# Antibody substitutions at an acidic surface of TATA-box-binding protein

The site on the TATA-box-binding protein of Tetranychus urticae posed a mixed chemical problem: its largely helical surface placed carboxylates beside aromatic and aliphatic side chains. A binder had to cover nonpolar groups without burying charges unpaired.

Target sequence: MKYLQENCSIANIVTSFTLNNKLSREKIKEKFQFIEYPQRFSGGILKYLDGCLLIFDSGKIIVTGVQNISTAMILIDRFCSRYSDDIKYSTHKIVNITVCSQISGEFDYQKLLHHPGSSYEPELFPGIHLKLDKSKVIYIIFRTGKIIITGLKDLESIPDYCDLFDYEIRMKFI

Starting antibody Fv: VH: EVKLVESGGDLVKPGGSLKLSCAASGFTFSERDMSWVRQTPDKRLEWVATISPDGGGTYYPDSVKGRFTISRDNAKNTLYLQIDSLKSEDTAIYFCARLGLTKAIQYWGQGTSVTVSS VL: DIVMTQSPATLSVTPGDRVSLSCRASQTVGLNLHWYQQKSHESPRLLIKFVDMSNSGIPSRFSGSGSGSDFTLSINSVEPEDVGVYYCQNSNKGRYTFGGGTKLEIK

All structures were modelled, and every effect on binding was judged from a structure predictor's assessment of the interface, not measured. Residues were numbered sequentially along each chain. Each design was built on, and compared with, the best one so far, termed the baseline.

## 1. Heavy 101 and light 54

The first design combined L to H at heavy position 101 with S to G at light position 54. Heavy L101 had packed against target D160, Y161 and L164, with a backbone hydrogen bond to D160; light S54 had grazed target Q5.

Predicted binding was greatly reduced. No reliable pose emerged, so contacts could not explain the loss, although histidine may have suited the leucine's partly nonpolar site poorly.

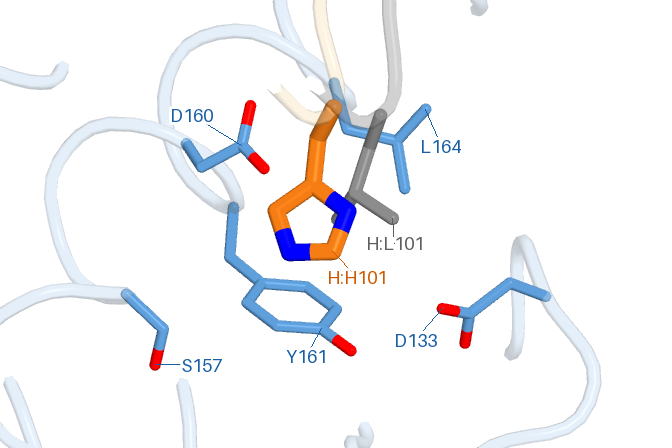
Heavy L101 (gray) to H (orange), overlaid on the earlier pose, with target D160, Y161 and L164 (blue). Dashes in these pictures mark polar contacts in a single prediction; the text goes by what most predictions agree on, which may be fewer bonds.

## 2. Light 32 and 53

The light chain received N to D at position 32 and M to K at position 53. Previously, the asparagine had brushed target Y167 and the methionine had rested against target Y3.

A large predicted gain made this the baseline. Light D32 hydrogen-bonded to target Y167, light K53 formed salt bridges with target D163 and D166, and light L31 and F50 reached target R170. Charge pairing probably helped, although neither substitution was tested alone.

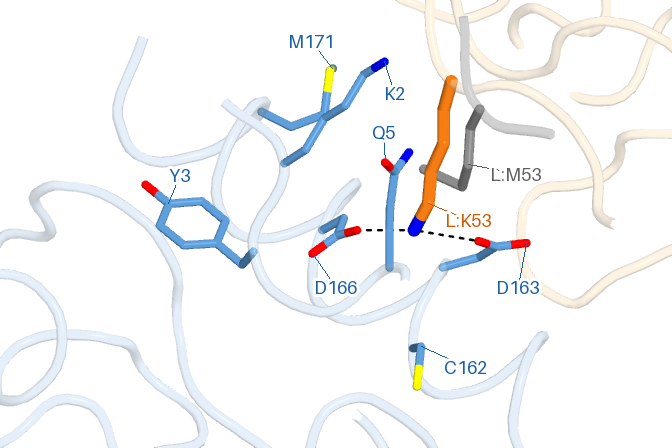
Light M53 to K, with target Y3, D163 and D166.

## 3. Heavy 30 and light 53

S to K at heavy position 30, which lacked stable target contact, accompanied K to G at light position 53, which had bridged target D163 and D166.

The pair was predicted to be deleterious. Heavy K30 found no partner and light G53 only grazed target Y3, suggesting that the lost salt bridges mattered.

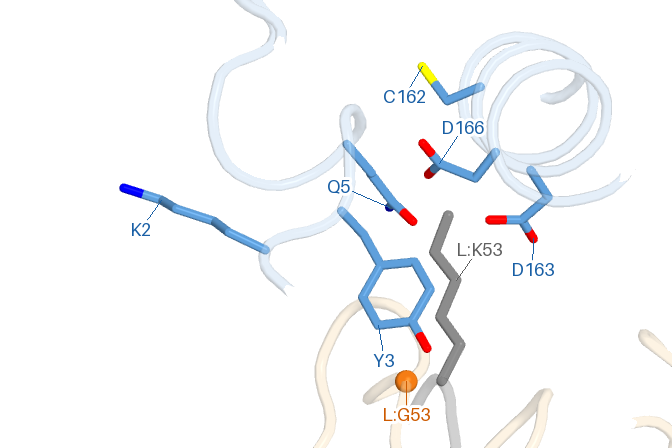
Light K53 to G, with target Y3, D163 and D166.

## 4. Light 50 and 53

This design carried F to W at light position 50 and K to R at light position 53. Both original residues had contacted target D163 and D166, the phenylalanine also engaging target Y167 and R170.

The predicted effect was negative. Light W50 added target M171, while light R53 paired with target E6 and D163, leaving D166. Several contacts with target R170 disappeared, perhaps because the larger side chains shifted the fit.

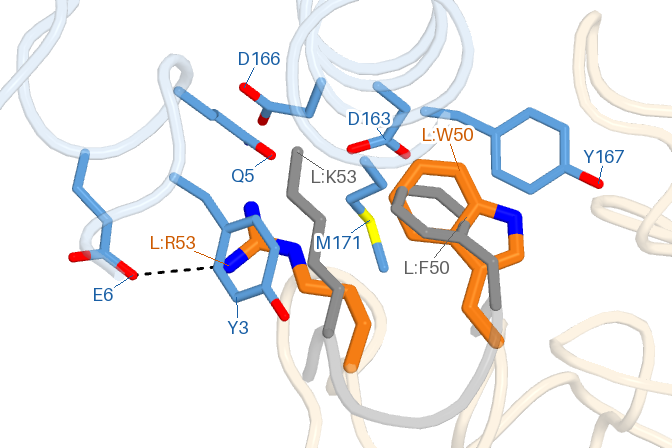
Light F50 to W and K53 to R, with target E6, D163, D166 and M171.

## 5. Heavy 106 and light 53

Q to K at heavy position 106 was paired with K to R at light position 53. The glutamine had hydrogen-bonded to target D160, and the lysine had bridged target D163 and D166.

These substitutions were predicted to impair binding severely. Heavy K106 formed a salt bridge with target D160, but heavy L101 lost its backbone bond there, and light R53 bridged only target D166. Placement of charge seemed more important than its amount.

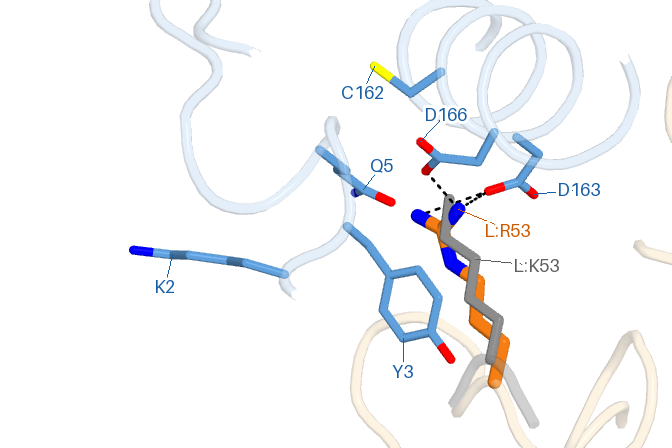
Light K53 to R, with target Y3, D163 and D166.

## 6. Heavy 56 and 102

The heavy chain took G to S at position 56, which had no regular target partner, and T to V at position 102, which had lain against target D163 and Y167.

Predicted binding was improved, and both entered the baseline. Heavy V102 kept the same partners, while heavy S56 remained unengaged. Replacing a hydroxyl with a methyl plausibly suited the tyrosine ring, though the serine's contribution was unresolved.

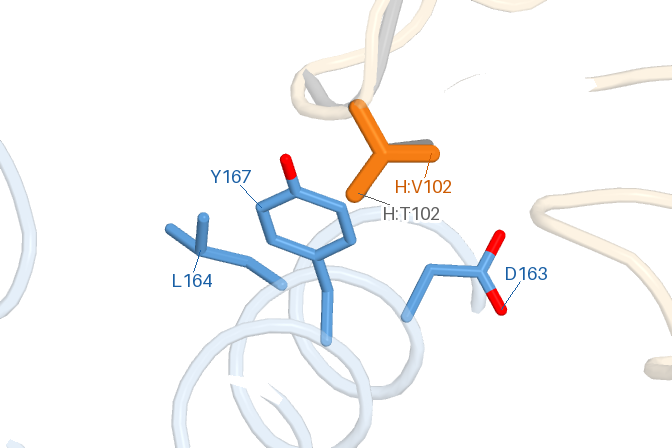
Heavy T102 to V, with target D163, L164 and Y167.

## 7. Light 51 and 53

V to S at light position 51 came with K to M at light position 53. The valine had skimmed target R170; the lysine had paired with target D163 and D166.

A large predicted loss followed. Light S51 had no stable contact, and light M53 lay against target Y3 and D163 without salt bridges, again implicating the lysine's charge.

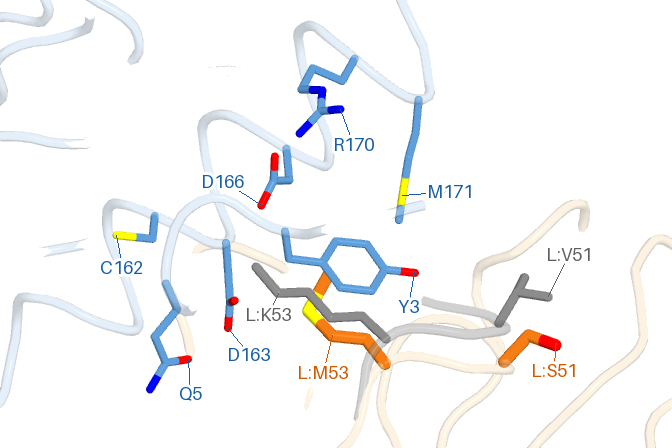
Light V51 to S and K53 to M, with target D163, D166 and R170.

## 8. Heavy 27 and 100

The heavy substitutions were F to T at position 27 and G to Y at position 100. The phenylalanine had marginally contacted target D154 and E156, and the glycine target D160.

The predicted effect was strongly negative. The complex could not be modelled confidently, leaving crowding by tyrosine or lost loop support from phenylalanine as conjectures.

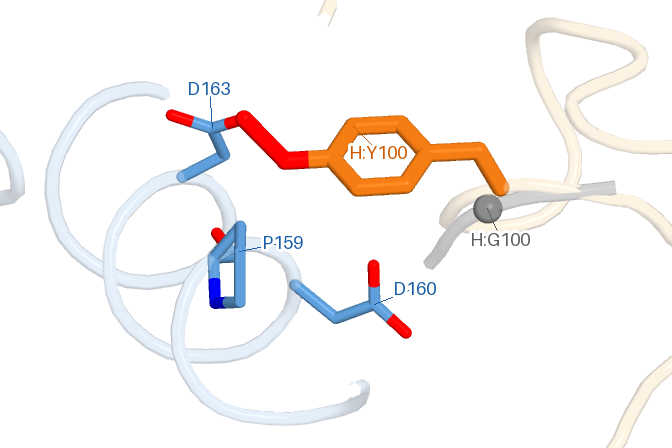
Heavy G100 to Y, with target P159, D160 and D163.

## 9. Heavy 26 and 98

G to R at heavy position 26 joined R to H at heavy position 98. Both original residues had met target E156, the glycine glancingly and the arginine through a salt bridge.

Predicted binding was reduced. Heavy H98 lost contact, and heavy R26 merely brushed target E156. Heavy R32 also lost its bridge to that glutamate, suggesting that heavy R98 supported a wider polar network.

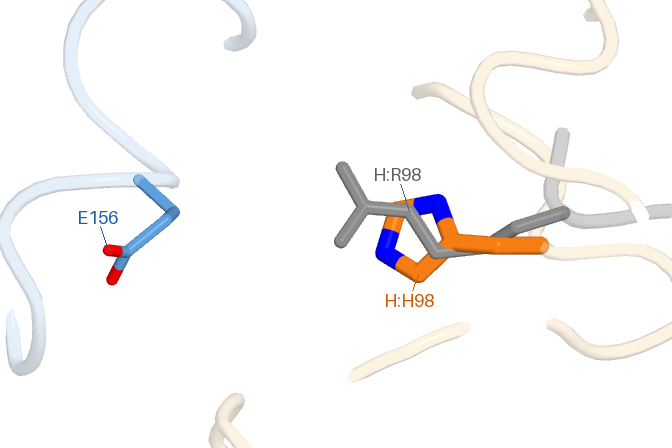
Heavy R98 to H, with target E156.

## 10. Heavy 28 and 102

This design introduced T to R at heavy position 28 and V to Y at heavy position 102. The threonine had hydrogen-bonded to target D154; the valine had packed against target D163 and Y167.

The result was a predicted loss. Heavy R28 lay against target K153 and D154 without those bonds, while heavy Y102 added a hydrogen bond to target D163. Repulsion from the target lysine or the new ring's bulk may have outweighed it.

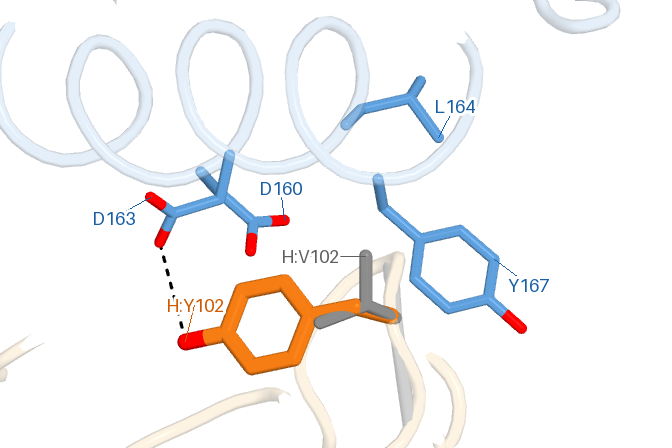
Heavy V102 to Y, with target D163, L164 and Y167.

## 11. Light 31 and 52

The light chain received L to T at position 31 and D to S at position 52. The leucine had contacted target R170 and M171, and the aspartate had formed a salt bridge with R170.

The design was predicted to be neutral and was not retained. Light T31 kept target M171, light S52 hydrogen-bonded to target Y3, and light K53 and S56 bonded to target Q5, possibly offsetting the lost arginine contacts.

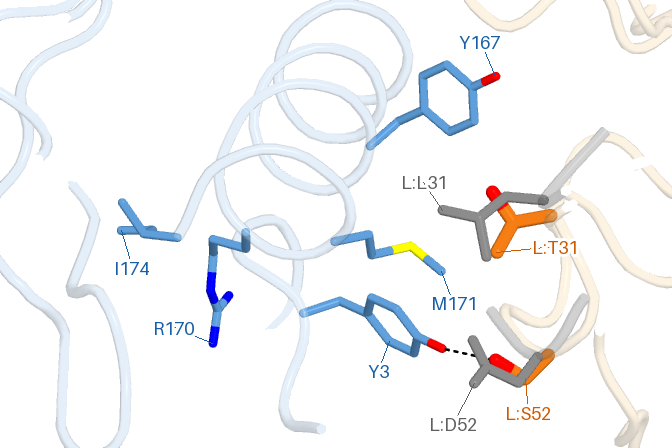
Light L31 to T and D52 to S, with target Y3, R170 and M171.

## 12. Heavy 26 and 98

G to S at heavy position 26 accompanied R to T at heavy position 98. These residues had respectively grazed and formed a salt bridge with target E156.

The combination was predicted to be highly deleterious. Heavy S26 remained marginal and heavy T98 disengaged. Heavy R32 lost its bridge to target E156, and heavy L101 and Q106 their hydrogen bonds to target D160, again suggesting an organizing role for heavy R98.

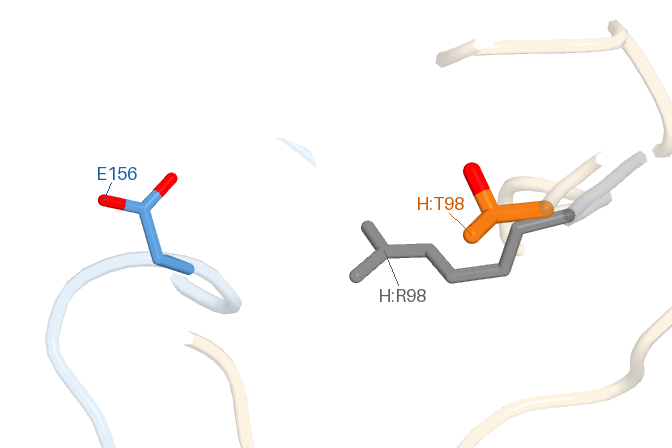
Heavy R98 to T, with target E156.

## 13. Heavy 28 and 105

T to I at heavy position 28 was combined with I to F at heavy position 105. The former position had hydrogen-bonded to target D154; the latter had made no lasting target contact.

The pair was predicted to be beneficial and became the baseline. Heavy I28 packed against target K153 and D154. Target D160 gained a salt bridge from heavy R98 while losing its bond to the heavy L101 backbone. Heavy F105 remained unengaged, so either the new packing or an indirect loop adjustment could have been responsible.

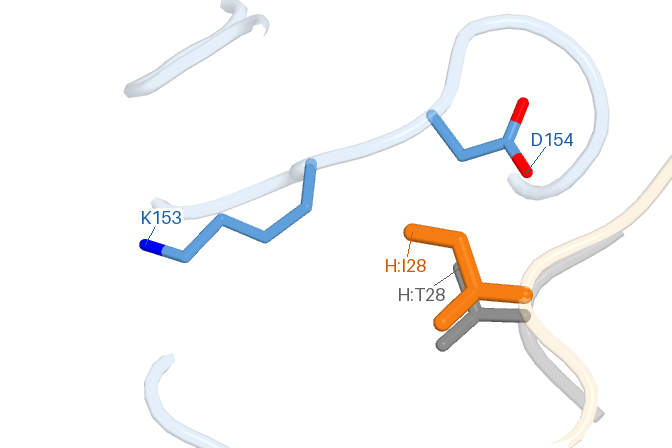
Heavy T28 to I, with target K153 and D154.

## 14. Heavy 106 and light 30

Q to S at heavy position 106 came with G to R at light position 30. The glutamine had hydrogen-bonded to target D160, whereas the glycine had no stable partner.

Predicted binding was essentially unchanged, and the baseline stood. Heavy S106 lost contact, while light R30 lay against target M171 and bonded to its backbone. The effects may have been small or may have cancelled.

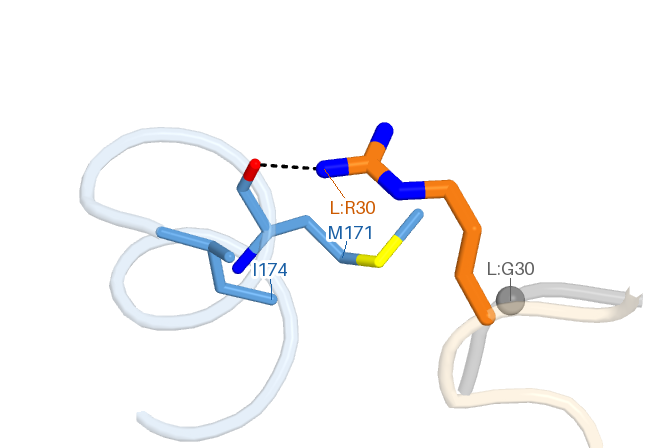
Light G30 to R, with target M171 and I174.

## 15. Heavy 57 and light 30

G to E at heavy position 57 joined G to R at light position 30. Neither glycine had consistently touched the target.

The predicted effect was neutral, and neither was kept. Heavy E57 stayed unengaged, while light R30 hydrogen-bonded to the backbones of target M171 and I174. Such peripheral bonds perhaps offered little advantage over bonds to water.

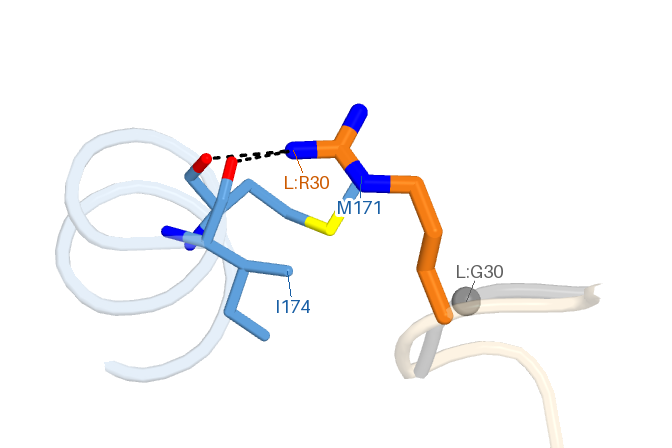
Light G30 to R, with target M171 and I174.

## 16. Heavy 53 and light 30

P to D at heavy position 53 accompanied G to R at light position 30, both sites without persistent target contact.

There was no clear predicted gain or loss, and the baseline remained. Heavy D53 formed a salt bridge with target K134, and light R30 only brushed target K172. Desolvation may have offset the new bridge.

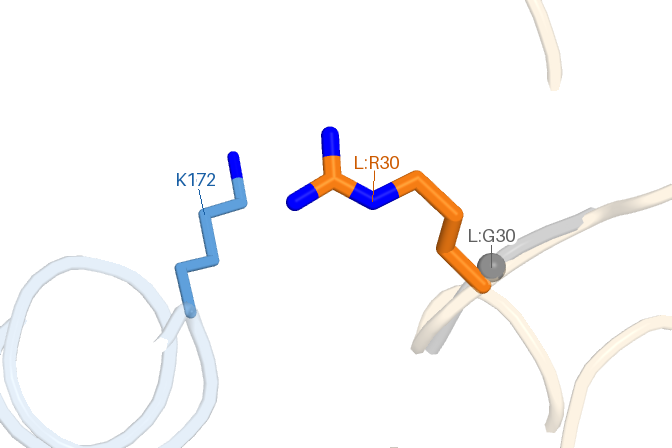
Light G30 to R, with target K172.

## Overall design and interface preferences

Design 13 was the best overall, with a large predicted gain over the start. It carried heavy I28, S56, V102 and F105, and light D32 and K53.

Final sequence: VH: EVKLVESGGDLVKPGGSLKLSCAASGFIFSERDMSWVRQTPDKRLEWVATISPDGSGTYYPDSVKGRFTISRDNAKNTLYLQIDSLKSEDTAIYFCARLGLVKAFQYWGQGTSVTVSS VL: DIVMTQSPATLSVTPGDRVSLSCRASQTVGLDLHWYQQKSHESPRLLIKFVDKSNSGIPSRFSGSGSGSDFTLSINSVEPEDVGVYYCQNSNKGRYTFGGGTKLEIK

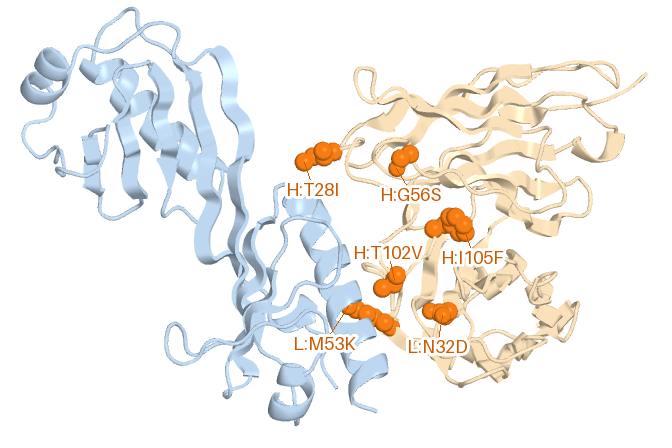
The final complex, with the target pale blue, the binder pale orange and side chains differing from the start as orange spheres.

The predictions favored precisely placed positive charges: heavy R32 and R98 against target E156 and D160, light K49 against target D163, and light K53 spanning target D163 and D166. Nonpolar packing accompanied them, with heavy L101 on target Y161 and L164, heavy V102 and light F50 on target Y167, and heavy I28 beside target K153. Light D32 supplied a hydrogen-bond acceptor for target Y167.

Because substitutions came in pairs, individual preferences remained inferences. The predictions argued against replacing heavy R98 or light K53, the latter even with arginine. More tentatively, they disfavored histidine at heavy 101 and larger aromatics at heavy 100, heavy 102 or light 50. Extra polar contacts at the rim brought no net predicted benefit; the favored binder paired the central carboxylates and covered the adjacent nonpolar surface without excess bulk.